The starting design is an 81-residue minibinder against a DUF6457 domain-containing protein from Actinomycetota. All structures and changes in binding described here come from computation, not measurement.

Target sequence: MNATEWVRRFATEVGAQPPTDEELDQILKLAAIAAHGSERTAAPVACWIGGQTGRSPESLREIAKDINPGAED

Starting binder: MSEKDRNRALFGAGVIALFLMAKEEWRSGSGPTRQEYLAELEAIMAALEAFAEEVSDPKLARGFRKARSEVRSFYEEVKNS

Modelled complex:
């Protein structure tokens, strides 16, 4: 079962709206910037911090790009 | 569910996706060392537990703890391999 399918089932089971494809893509790109600019452990921590901010995944990705330009690649 | 719970569910789904991607990388034999995978899985479990403690919806909290339990099972697999 791929990640997208698993995430959709998780959302259904907990009564949450699943992320759109774009939202998930932006979160994973935020995570990649954190991992590439630091250590892999920064990726889940960046997601946890993002969940506390109320900011969109896109907004957080833009902030992360300012911290570590070029790490997204 | 509240807007704060929705936001945490969104980023929590991202953490679950990171777990599933790490699992696929490990099984393919590419990517980081065992110790790096273990550290990443520990960070994933900590994030999922933090989300479970922070959300007000008990169904969502149980969902995050269930996901954490799945990560823990894989963590033990990696540790003992």
């Amino acid at each position: 079962m791929n990640a997208t399918e698993w995430v959709r089932r998780f959302a259904t089971e907990v009564g949450a709206q699943p992320p759109t494809d774009e939202e998930l893509d932006q979160i994973l790109k935020l995570a990649a910037i954190a991992a590439h600019g630091s250590e892999r452990t920064a990726a889940p921590v960046a997601c946890w911090i993002g969940g506390q901010t109320g900011r969109s995944p896109e907004s957080l990705r833009e902030i992360a790009k300012d911290i570590n330009p070029g790490a997204e690649d | 569910m509240s807007e704060k719970d929705r936001n945490r569910a969104l980023f929590g789904a991202g953490v679950i996706a990171l777990f599933l991607m790490a699992k696929e990388e490990w099984r393919s034999g590419s990517g980081p060392t065992r110790q790096e995978y273990l550290a990443e899985l520990e960070a994933i479990m900590a994030a999922l537990e933090a989300f479970a403690e922070e959300v007000s919806d008990p169904k969502l909290a149980r969902g995050f703890r269930k996901a954490r339990s799945e990560v823990r099972s894989f963590y033990e697999e990696v540790k003992n391999s």

Binder helix 1 supplies much of the interface. Its F11 lies among target I27, C47, G50, G51, P57 and L60, while its N7 hydrogen-bonds to the target backbone. Helix 2 runs across target T41, P44 and W48, and helix 3 touches target F10 and V14. Binder E25 and E40 form salt bridges with target R40.

## Variant 1: A22M, A39M, F51Y

With A22M, A39M and F51Y, predicted affinity falls far below that of the starting design. Both alanines originally just graze the target, near R40 and T41, while binder F51 rests against target W48. The variant cannot be placed reliably, so no contacts explain the loss.

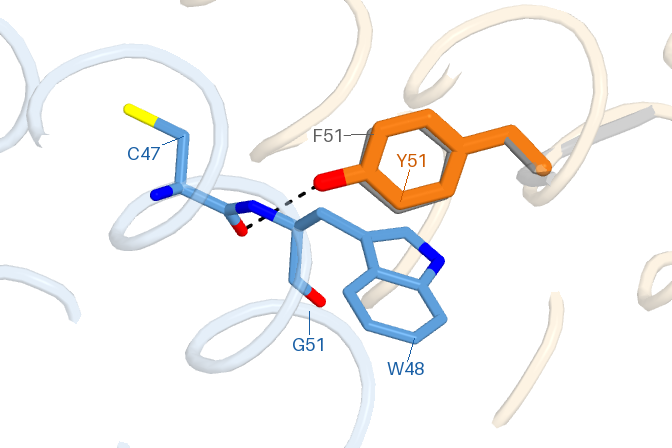
F51Y beside target C47, W48 and G51, with the old side chain gray, the new one orange and target residues blue. Throughout, dashed lines are the polar contacts of just the one model drawn; the description keeps to bonds found in a majority of the models.

## Variant 2: A50I

Per the model, A50I probably impairs recognition severely. This helix 2 alanine sits against target W48. No dependable structure emerges with isoleucine, but its branched side chain may be too bulky there.

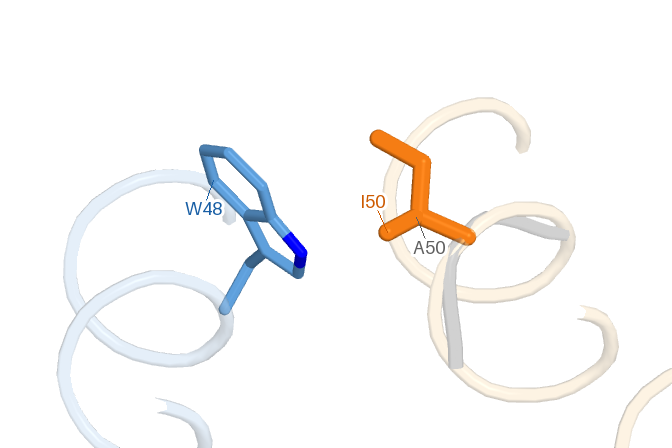
A50I next to target W48.

## Variant 3: F11W, E54Q, R62E

Together, F11W, E54Q and R62E make predicted binding stronger, and all are carried forward. Binder W11 keeps the phenylalanine's partners, reaches target L30 and hydrogen-bonds to the backbone of target G50. Binder Q54 trades target W48 for a hydrogen bond to target Q52, while position 62 makes no lasting contact either way. The larger ring may help, but its effect is not isolated.

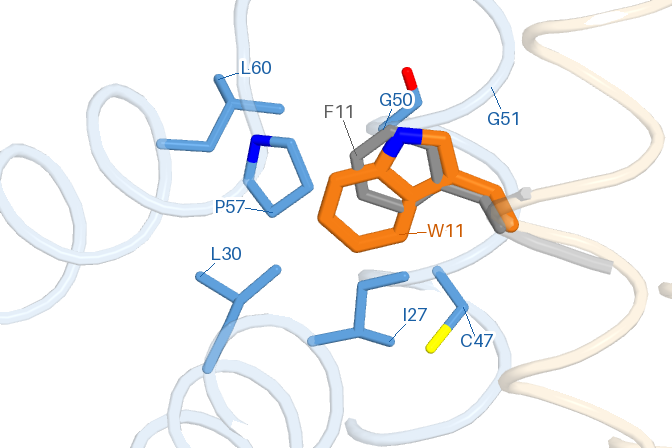
F11W among target I27, L30, C47, G50, G51, P57 and L60.

## Variant 4: W11Q, M21F, E40I

The set W11Q, M21F and E40I is predicted to underperform the best design so far by a wide margin. It removes the binder's ring at 11 and a salt bridge to target R40, and alters the side chain facing target L28. Any of these could matter, and the bound arrangement is uncertain.

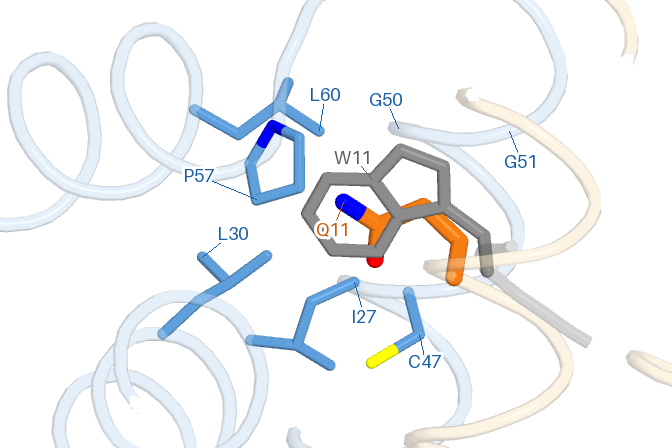
W11Q with target I27, L30, C47, G50 and P57.

## Variant 5: G14V, E25W, Y37E

Modelled binding worsens sharply with G14V, E25W and Y37E. Beforehand, binder G14 lies close to target I27 and L28, while binder E25 pairs with target R40 and binder Y37 brushes it. Crowding or the lost charge pair could be responsible, though there is no trustworthy complex to inspect.

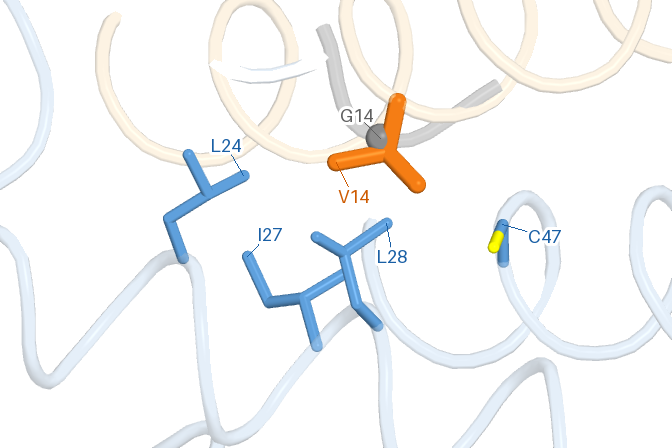
G14V near target L24, I27, L28 and C47.

## Variant 6: F51H

For F51H, computed affinity falls relative to the best design so far. Histidine keeps the packing against target W48 and G51 and adds a hydrogen bond to the backbone of target C47. Meanwhile, binder N7 shifts its hydrogen bonding from target G50 and G51 to G54. The site seems to prefer a nonpolar ring to an extra polar bond.

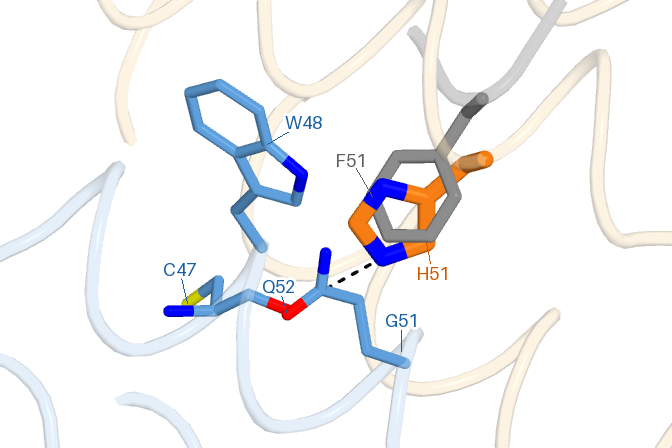
F51H beside target C47, W48, G51 and Q52.

## Variant 7: W11H, E40S, A43M

The model suggests that W11H, E40S and A43M greatly impair recognition. The smaller ring at binder position 11 loses target I27, L30, C47 and L60, and binder S40 offers target R40 a hydrogen bond in place of a salt bridge. Binder M43 newly reaches target V45, apparently too little to compensate.

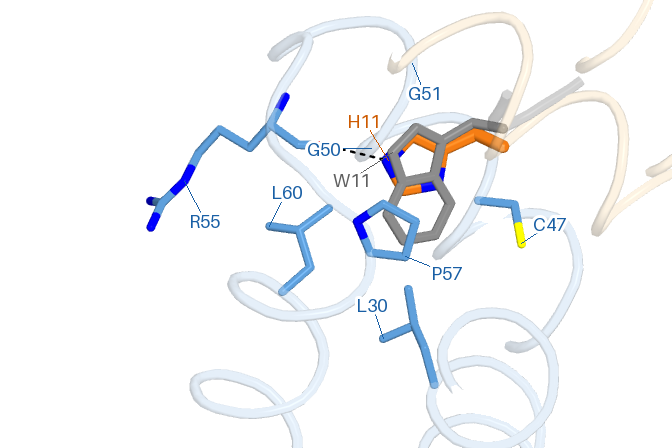
W11H among target L30, C47, G50, G51, R55, P57 and L60.

## Variant 8: A13F

A13F makes predicted binding stronger and is kept. On binder helix 1, alanine touches only target V7, whereas phenylalanine also reaches target F10, A11, V14, A16 and P19. The gain belongs to this substitution alone, probably because the ring covers a hydrophobic patch that alanine leaves largely unused.

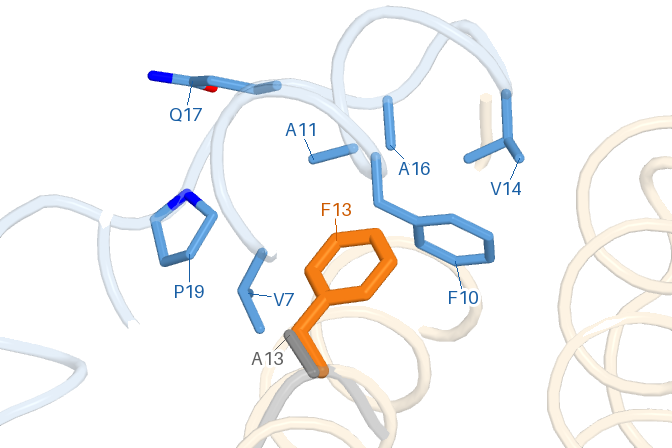
A13F with target V7, F10, A11, V14, A16 and P19.

## Variant 9: A39D

A39D roughly matches the best design so far in predicted binding and is not adopted. Alanine and aspartate both merely skim target T41, suggesting that this edge of helix 2 tolerates a charge without benefiting from it.

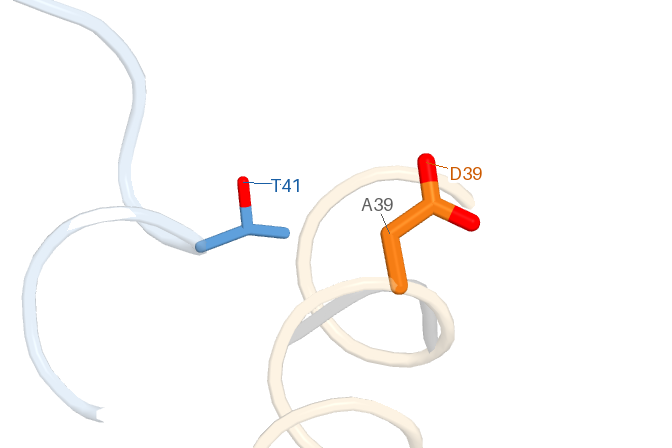
A39D near target T41.

## Variant 10: A17I, L20F, I44V

With A17I, L20F and I44V, expected binding worsens. Binder I17 packs against target A3, V7, L24 and L28, where alanine made little contact, and binder positions 20 and 44 keep their partners. Binder F13 loses target V14, hinting at a shifted fit, but the contacts do not clearly explain the decline.

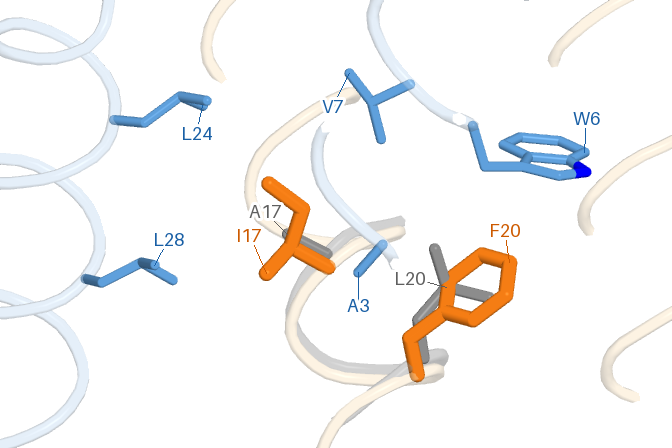
A17I and L20F beside target A3, W6, V7, L24 and L28.

## Variant 11: L20E, E40G, L60N

For L20E, E40G and L60N, predicted affinity drops steeply. Binder E20 puts a charge against nonpolar target A3 and W6, and glycine at binder position 40 gives up the salt bridge to target R40 and may loosen helix 2. Both are plausible costs, while binder position 60 hardly meets the target before or after.

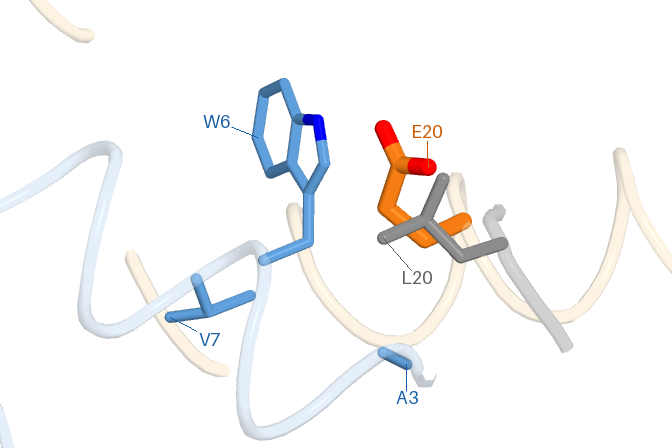
L20E next to target A3, W6 and V7.

## Variant 12: M1F, R6N, I44F

According to the model, M1F, R6N and I44F probably harm recognition badly. Binder F1 adds contact with target G15, but position 6 loses its hydrogen bond to target Q17. Binder F44 still meets target P44, while binder L18 loses target A43 and P44, so the added bulk may push the surfaces apart.

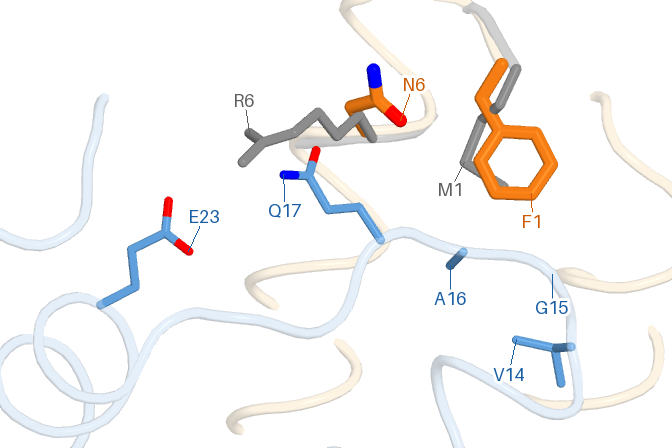
M1F and R6N with target V14, G15, A16, Q17 and E23.

## Variant 13: R6Y, L10K, G14I

R6Y, L10K and G14I make computed binding much weaker. Binder Y6 leans on target Q17 instead of hydrogen-bonding to it. Binder K10 gains a salt bridge to target E23 but leaves target I27 and P57. Binder I14 meets target L24, I27 and L28, possibly displacing helix 1, since binder N7 and W11 lose hydrogen bonds to target G51 and G50, respectively.

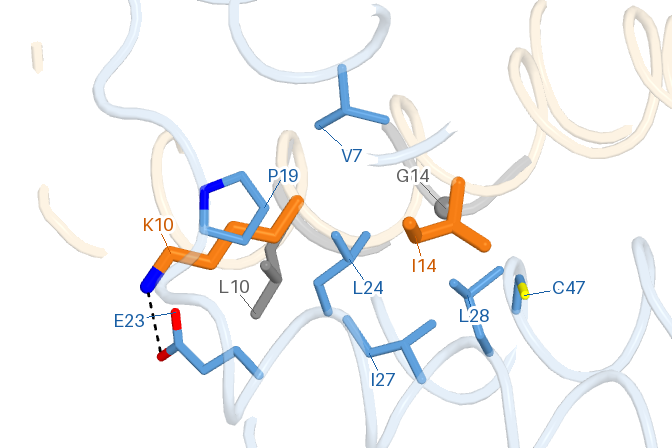
L10K and G14I among target P19, E23, L24, I27 and L28.

## Variant 14: W11F, A47V, Q54E

The set W11F, A47V and Q54E outperforms the best design so far in the prediction and is carried forward. Binder V47 packs against target P44 and W48, which alanine only grazed. The other substitutions restore starting residues: binder E54 hydrogen-bonds to both target W48 and Q52, while binder F11 gives up target L30 and the bond to target G50. Better packing around target W48 may drive the gain, though no substitution is tested alone.

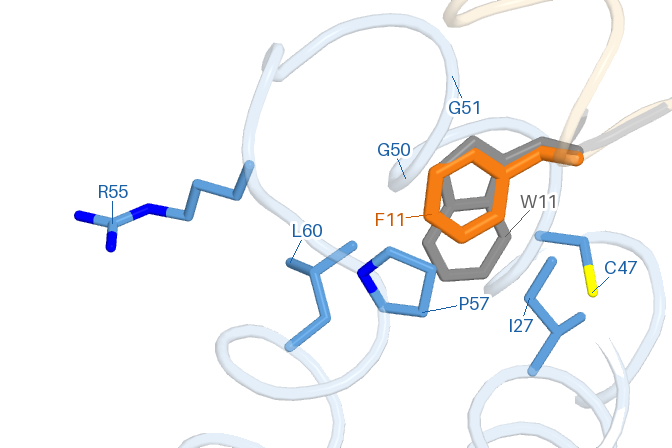
W11F with target I27, C47, G50, G51, P57 and L60.

## Variant 15: N7S

Predicted binding holds about level with N7S, and the binder keeps N7. Serine retains the hydrogen bond to the backbone of target G51 but loses the one to G50, along with nearby packing. Asparagine's additional contacts therefore appear dispensable.

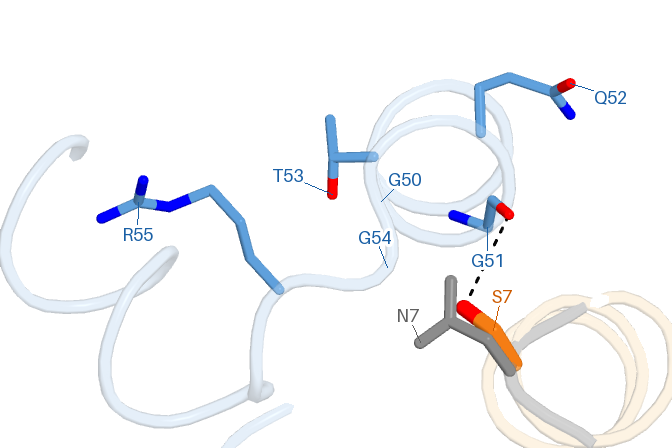
N7S near target G50, G51, Q52, T53, G54 and R55.

## Variant 16: F13Y, E25Y, P32Q

With F13Y, E25Y and P32Q, modelled affinity falls far below that of the best design so far. Binder Y13 hydrogen-bonds to the backbone of target Q17 but loses target V14 and A16. Binder Y25 forfeits the salt bridge to target R40, although binder Q32 adds a hydrogen bond to that arginine. The new bonds may be poor replacements for nonpolar packing and a charge pair.

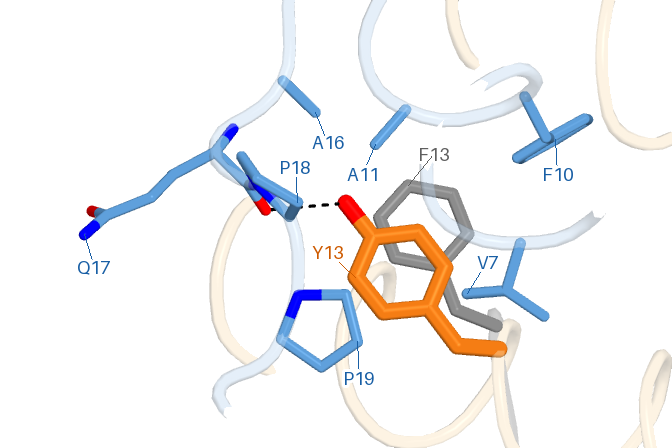
F13Y beside target V7, F10, A11, A16, Q17, P18 and P19.

## The resulting design

The best design overall is variant 14, predicted to bind far better than the start. It differs by A13F, A47V and R62E, the last carried along without evidence of a benefit of its own.

Final binder: MSEKDRNRALFGFGVIALFLMAKEEWRSGSGPTRQEYLAELEAIMAVLEAFAEEVSDPKLAEGFRKARSEVRSFYEEVKNS

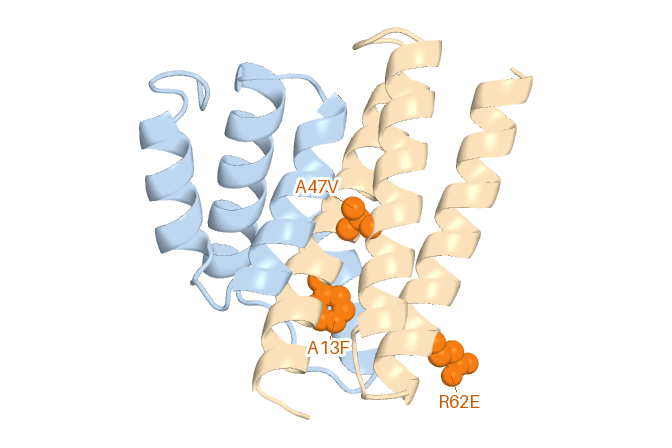
The whole final complex, with the target pale blue, the binder pale orange and side chains that differ from the start as orange spheres.

The predictions favor an interface carried by aromatic residues on binder helix 1. Phenylalanine at 13, covering the patch around target F10 and V14, has the clearest support. Position 11 accommodates phenylalanine or tryptophan, while variants with glutamine or histidine there fare poorly. Around target W48, the favored binder residues are V47, a small A50, a nonpolar F51 and a hydrogen-bonding E54. Target R40 appears best served by keeping binder E25 and E40 acidic.

Isoleucine at binder position 50 and histidine at 51 are each disfavored on their own. Combined substitutions suggest, less firmly, avoiding branched side chains in place of binder G14, a large ring at 44, and charges in place of binder L10 or L20. Throughout, the predictions favor preserving nonpolar fit and the salt bridges to target R40 over simply adding contacts.